Side-chain changes in a minibinder against a stage 0 sporulation protein A homolog

Target, a stage 0 sporulation protein A homolog: MIRIVLADDHTIVRNALKMLLNHQPDIEVVGTAADSQEAYEVVSRLKPDIVMLDISMPPGESGVIAAGRIHSDFPEVKIIMLTMHADKEYLLYTVQNGVSGYLLKNVPEEELIEAVHTVYAGSDYISKEMVPHLVDGFVNRHEEGKSGYLTLRERELEVLTLIARGYGNKEIGEKLFISVKTVESYRAKIMNKLGLRTRAELVDYALKKKLLQ

Starting binder, 65 residues: GEAEKQRQLRELAREENRVLRPLAATIMRLAKMGGEALDDVLAVYAIMQRKEKGFDKRFAEIRAQ

Backbone model:
């Protein structure tokens, strides 16, 4: 019996996935969670074979961070990430940080079941649709040592550094003697040069670079 | 008939998954090894793309029947 903990902040999605998985004679959803902290606590208590984590579980930390904590503290627990299409930019990071499976939430039932069996057997599983994105991320990581944040102008780098220190737009403007509007313009330029689409992505990029330095 | 064509398409899709899945898993494993695996990642990805194009051609042949 493959024992699964399922974590997703959308009740309807969570219940639907639970029903699909429990229909299989060799799979049992032994616990559920609605956010990342609850997911960690349930995994700690139940010690499942697999935890299936949604990447985005607001409020609180992302499923990406929870996956890292679970992998560190419970290395025998296999981790499958579930994602909406828009969350591709964390793909390489999570793959390199202990994730064994990576699926889109909208995959056919057959693929979901196949992924569970594959990961339980000790192999990695990634949805075919995500492979080009993983390869793109891998190539871009290799090239960032030469061009990523190094293409930023000095002022843009100052803004990125202050973002990594946790300052908001008003505080950044005060420190650099520029308007909030000008700070937003720098943020937009940084995002464009780095290929980032959201403020959360920019913050995560800045924090990752701070940690690697 | 149409029913048999749909059965053939479903079977081909399952064969495609069986062929491509190990390649995707290999790419994921290589990506975990870091930047030293770049050439290997690209080589396996090229193989995967060639296999996928072969399956696309076979799908088109069945649909044209």

The site combined a hydrophobic surface (target V95, V131, P132, L134, V135, F138 and V139), a loop carrying D124, Y125 and I126, and the charged side chains of E110, E114 and K128. The binder's first helix ran from target E114 past the loop to Q96, while its second lay along the stretch from K128 to H142.

All structures and binding outcomes here came from computation, with nothing measured experimentally. Each candidate was made from the best design up to that point, called the reference, which at first was the starting binder.

1. Compared with the reference, the binder carrying A24→I + E52→P showed a loss of predicted affinity. Binder A24 had only grazed target I126 and V131, whereas isoleucine rested against K128 and V131. Proline gave up the salt bridge from binder E52 to target K128. It also lacks the backbone NH that a helix needs, so strain in the second helix was a plausible cause, though neither mutation was tested alone.

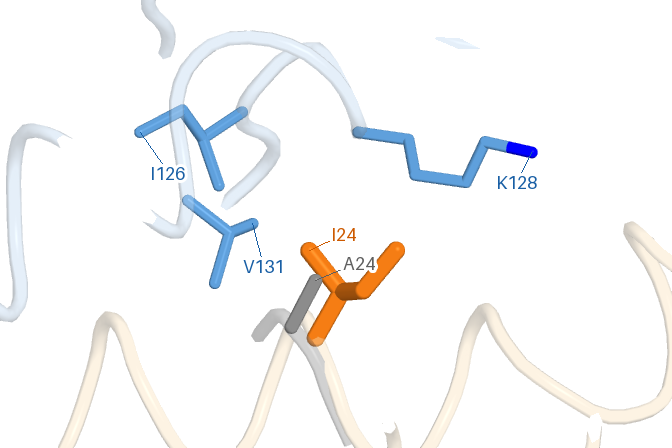
A24→I beside target I126, K128 and V131, with the old side chain in gray, the new one in orange and target residues in blue. In every panel, a dashed line is a polar contact in that particular model; the text follows the consensus of the predictions, so the two can differ.

2. With M28→N + G34→H in place, the target was predicted to be engaged far worse than by the reference. Binder M28 had nestled among target V95, S100, D124 and I126, and G34, in the binder's loop, had lain at the edge of Q96 and F138. The variant could not be placed reliably. A short polar side chain may have suited the methionine's niche poorly, or the loop may have needed glycine's flexibility.

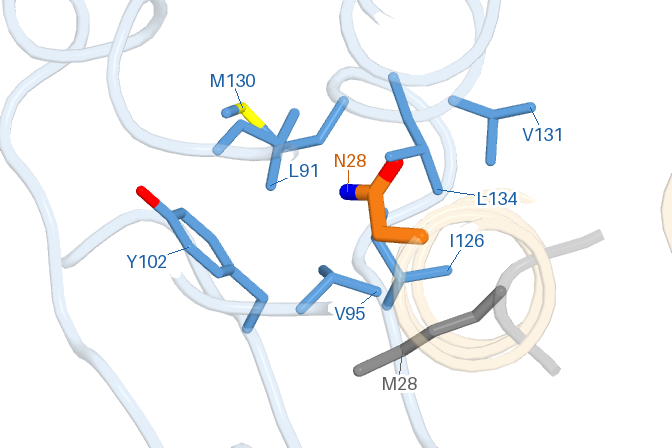
M28→N, with the variant overlaid on the earlier design's pose, among target residues including V95, I126 and L134.

3. In the modelled complex, the I27→A + A37→I variant bound far less favorably than the reference. Binder I27 had leaned on target V131, while loop residue A37 had just brushed F138. No dependable binding arrangement emerged, so there were no new contacts to read. Removing hydrophobic bulk from the first helix and crowding the loop were both possible explanations.

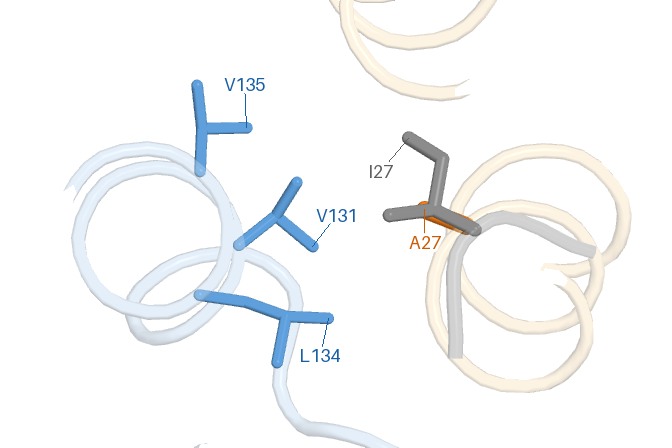
I27→A near target V131, L134 and V135.

4. For N17→R + A25→S, the predicted consequence for complex formation was a gain. Binder N17 had hydrogen-bonded to target E114, and the longer, positive arginine formed a salt bridge with E110 in the same acidic patch. Binder A25 had scarcely reached target D124, but serine hydrogen-bonded to its backbone. Either polar interaction could have helped, and both mutations were carried forward in the new reference.

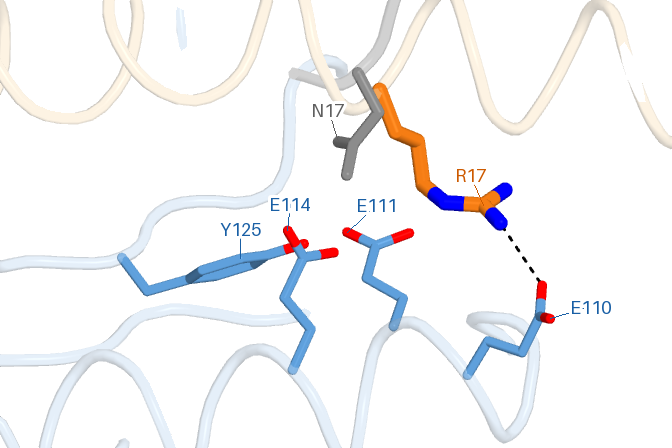
N17→R alongside target E110, E111, E114 and Y125.

5. Once A31→V was made, the binder was expected to bind the target better. Valine kept the backbone hydrogen bond to target Q96 and the packing against L134 and F138, and it also pressed against Q96. As the only change, it could be credited with the gain, probably because its extra methyl groups filled spare room beside the hydrophobic surface. This candidate became the reference.

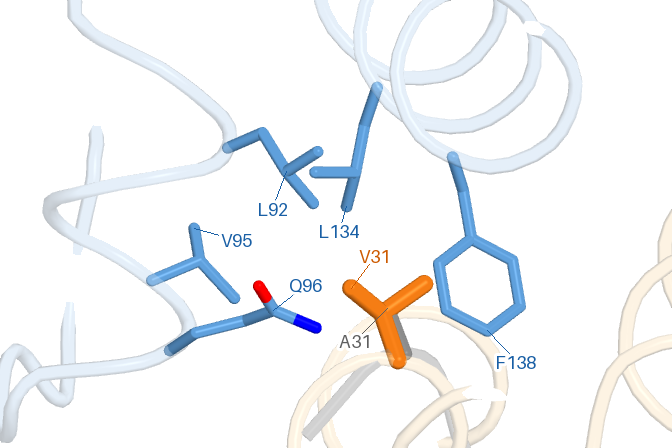
A31→V among target L92, V95, Q96, L134 and F138.

6. After M28→D + K32→I, the binder was predicted to hold the target far more loosely than the reference did. Binder M28 had contacted target V95, S100, G101, D124 and I126. Binder K32 had lain against V95, hydrogen-bonded to the V99 backbone and paired with D124. The modelling gave no trustworthy placement of the variant. Putting a negative charge beside target D124 while removing its positive partner was likely unfavorable, as was losing the methionine's packing.

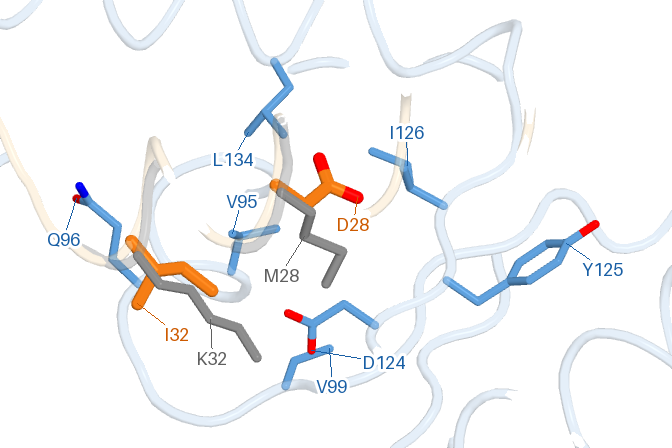
M28→D + K32→I, with the variant superimposed on the earlier design's pose, near target V95, V99, D124 and I126.

7. Relative to the reference, the binder carrying E52→A showed essentially no change in computed affinity. The salt bridge from position 52 to target K128 disappeared, while binder E16 gained packing against that lysine and binder R14 replaced R17 in packing against target E110. The bridge therefore looked dispensable, which pointed to the proline or the isoleucine as the trouble in candidate 1. The reference kept E52.

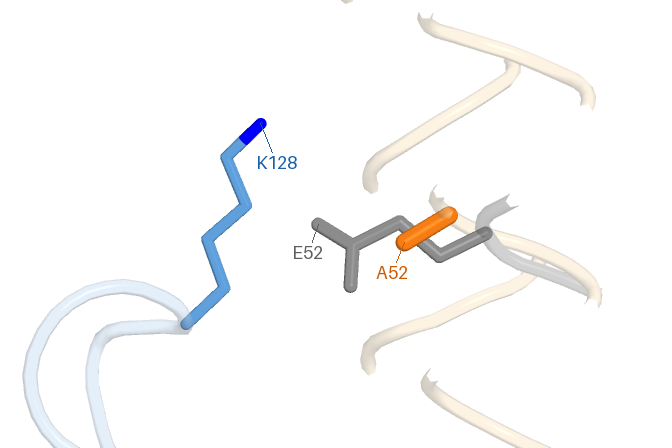
E52→A next to target K128.

8. With L20→P in place, modelled engagement of the target was far worse than for the reference. Binder L20 had made only glancing contact with target K128. Proline sat against it more fully, and binder R17 stopped packing against target E110. These small shifts did not explain so large a loss, and a proline disturbing the middle of the first helix was the likelier reason.

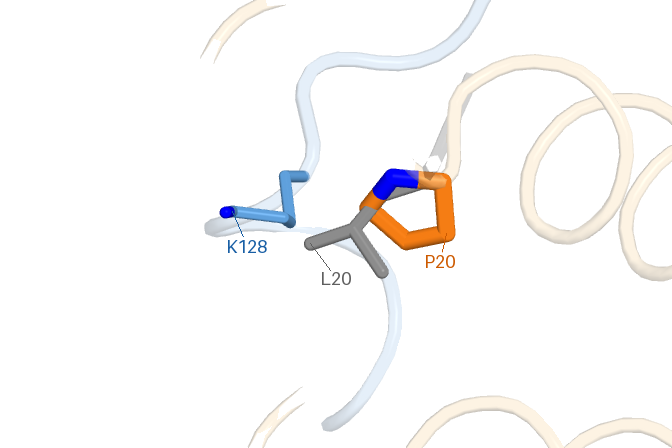
L20→P beside target K128.

9. In the computed complex, the L38→D + Y45→I variant bound far less favorably than the reference. Binder L38 had covered target F138, V139 and H142, of which aspartate kept only F138, adding a salt bridge to R141. Binder Y45 had spanned target V131, P132 and V135, but isoleucine reached only V135. Binder V31 also lost its hold on target Q96, and V41 its contact with V135. The new charge pair apparently could not make up for this widespread loss of packing.

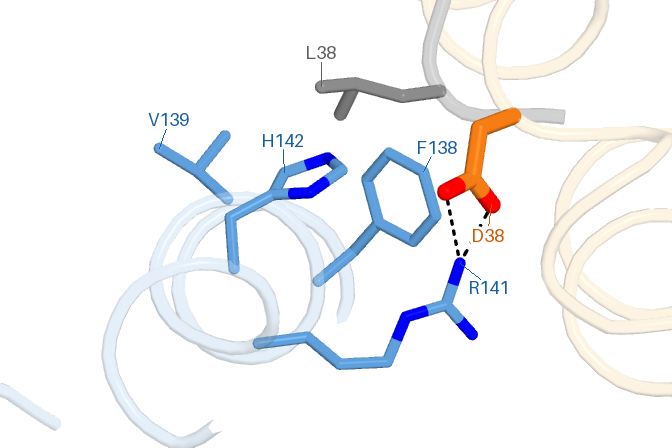
L38→D with target F138, V139, R141 and H142.

10. L38→F made no appreciable difference to predicted complex formation. Phenylalanine lay against target F138, V139 and H142, just as leucine had. There seemed to be room for an aromatic ring, but it found no additional partner, and the reference retained leucine.

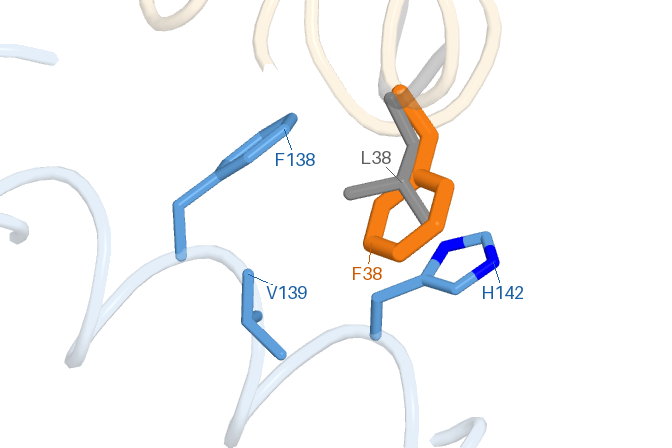
L38→F facing target F138, V139 and H142.

11. When R17→N + L38→K was made, the binder was expected to bind about as well as the reference. Binder R17 had packed against target E110 and E111 and formed salt bridges with E110 and E114, whereas asparagine offered a hydrogen bond to E114. Lysine at binder position 38 kept only the contact with target V139. Binder L42 also settled against V139, and V31 lost its packing against target Q96. The thinner contacts did not explain the tie, which suggested that neither R17 nor L38 was essential. The reference stayed unchanged.

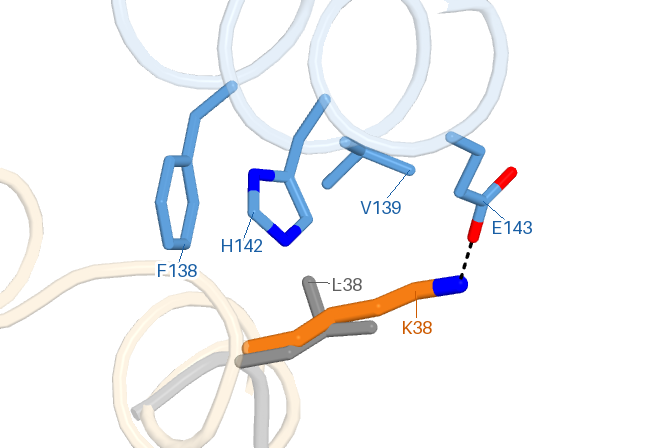
L38→K near target F138, V139, H142 and E143.

12. After R29→Q + L38→F, the binder's predicted grip on the target was about as tight as the reference's. Binder R29 had skimmed target G122, S123 and D124, and glutamine rested against D124. Phenylalanine again matched the contacts of binder L38. Since that mutation had been neutral alone, the charge at position 29 appeared to matter little. Neither change was kept.

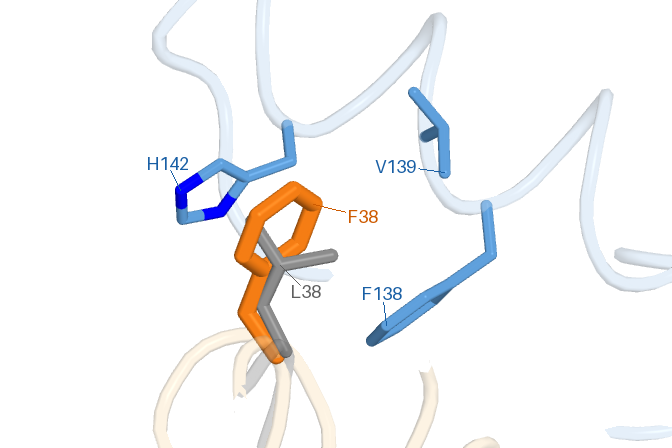
L38→F beside target F138, V139 and H142.

13. Compared with the reference, the binder carrying R21→Q + M48→W showed a gain in predicted affinity. Glutamine stayed against target Y125 but gave up the arginine's packing and salt bridge with E114. Tryptophan kept the methionine's contacts with target K128 and V131 and extended to P132. Elsewhere, binder E16 and L20 gained packing against target K128, and M28 traded S100 for Y125, while binder R17 and I27 lost packing against E110 and V131, respectively. The broad indole ring may have outweighed these losses, but its contribution was not isolated. The pair went into the new reference.

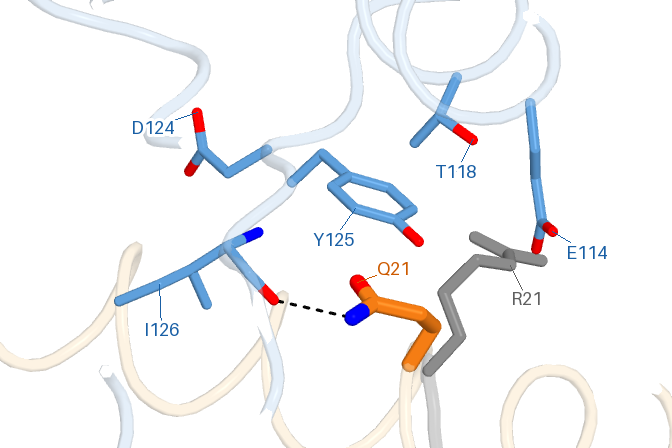
R21→Q among target E114, T118, D124, Y125 and I126.

14. With M33→K in place, the target was engaged about as well as by the reference, according to the prediction. Neither side chain made lasting contact with the target, so the added charge presumably had nothing there to attract or repel. The mutation was not carried forward.

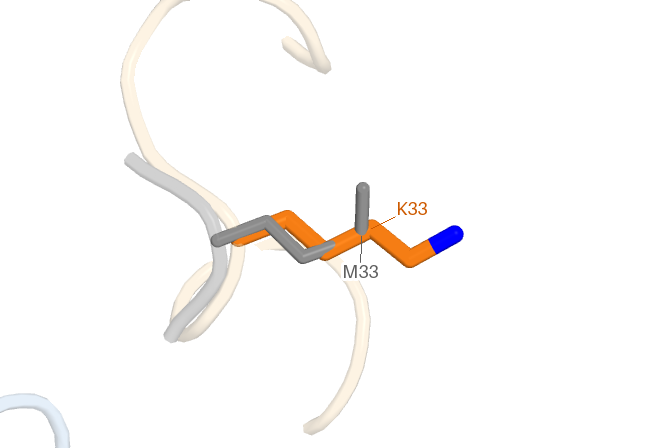
M33→K, with no target residue near enough to be drawn.

15. In the modelled complex, the S25→T + K32→W variant bound less favorably than the reference. Threonine preserved the serine's hydrogen bond to the backbone of target D124. Tryptophan lay against target Q96, abandoning the lysine's packing with V95, hydrogen bond to the V99 backbone and salt bridge with D124. Binder L20 also came away from target K128. Position 32 was the stronger suspect, since an indole cannot supply a flexible, charged tip, although threonine was not tested separately.

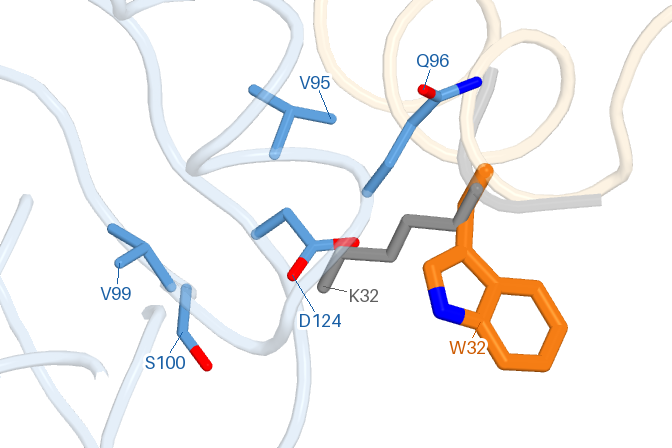
K32→W near target V95, Q96, V99, S100 and D124.

16. For E52→S, the computed effect on complex formation was negligible. In this reference binder E52 was only marginally in touch with target K128, and so was the serine. Binder D56 picked up a salt bridge to K128, and M28 regained target S100. As with alanine, a small side chain seemed acceptable here, but the reference remained as it was.

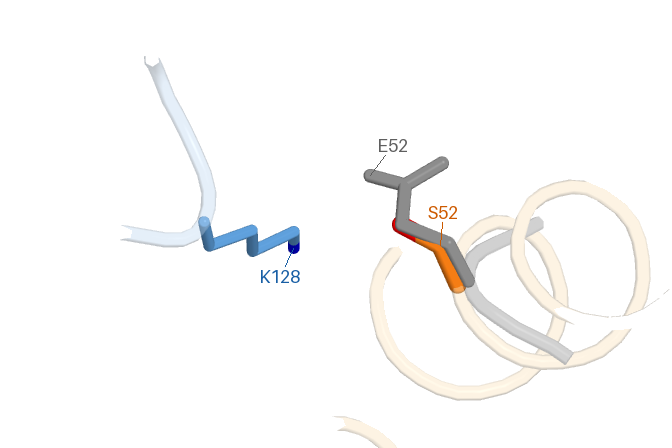
E52→S next to target K128.

17. With V31→I + K32→R made, the binder was expected to bind about equally well. Isoleucine reproduced the valine's contacts with target Q96, L134 and F138. Arginine kept the D124 salt bridge and the hydrogen bond to the V99 backbone, and it hydrogen-bonded to the backbone of target V95 where lysine had packed. Binder S25 gained packing against target D124 as M28 lost Y125. Both swaps conserved the local chemistry, which probably accounted for the tie, and neither was adopted.

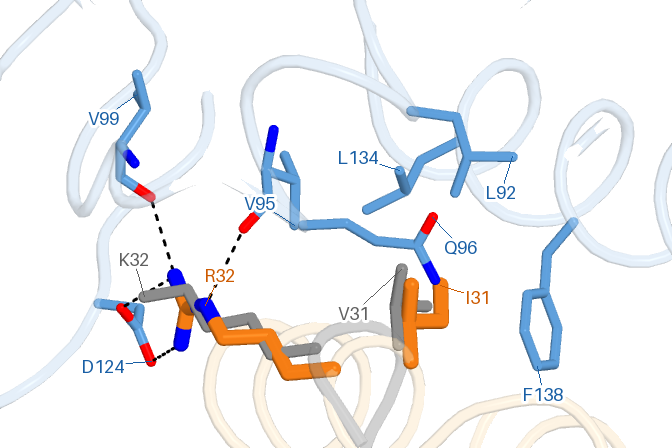
V31→I + K32→R among target residues including V95, Q96, V99, D124 and F138.

18. After L42→E, the binder was predicted to hold the target about as tightly as the reference did. Binder L42 had been at the fringe of target V135 and V139, and glutamate only brushed V139. The position was probably exposed enough to accept a charge at little cost. The reference kept leucine.

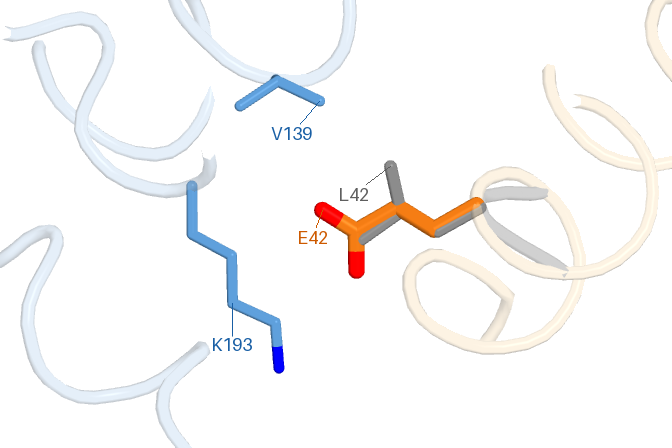
L42→E, with the old binder overlaid on the new pose, shown with target V139 and K193.

The best design overall was candidate 13, which carried N17→R + R21→Q + A25→S + A31→V + M48→W and was predicted to bind far better than the starting binder, with a confidently modelled interface.

Final sequence: GEAEKQRQLRELAREERRVLQPLASTIMRLVKMGGEALDDVLAVYAIWQRKEKGFDKRFAEIRAQ

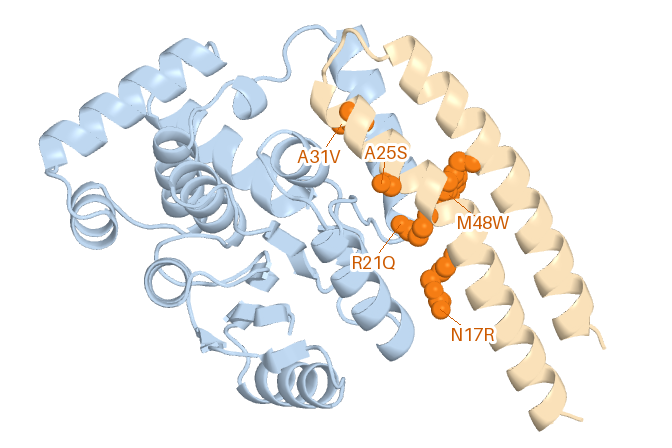
The whole final complex, with the target in pale blue, the binder in pale orange and the side chains that differ from the start as orange spheres.

At the center of the interface, the predictions favored hydrophobic side chains on the binder's first helix: methionine at 28 against target V95 and I126, and valine or isoleucine at 31 against Q96, L134 and F138. Valine at 31 was the only gain traced to a single mutation. Beside these, they favored lysine or arginine at 32 for target D124 and the V99 backbone. On the second helix, the preferred design covered the target from V131 to F138 with V41, Y45 and W48, and had L38 at the far end.

Serine at binder position 25, facing the D124 backbone, and arginine at 17, facing the acidic patch, were favored as a pair, though the arginine appeared replaceable. Glutamine at 21 and tryptophan at 48 likewise shared their credit. Positions 29, 33, 42 and 52 tolerated polar or small replacements, and 38 accepted phenylalanine or, in one pairing, lysine.

The predictions disfavored proline within the helices and designs that put a short polar or acidic residue at 28 or removed the positive charge at 32. They also went against shrinking I27 while enlarging A37, and against aspartate at 38 combined with loss of the ring at 45. Apart from proline at 20, each of these warnings rested on mutations made in pairs.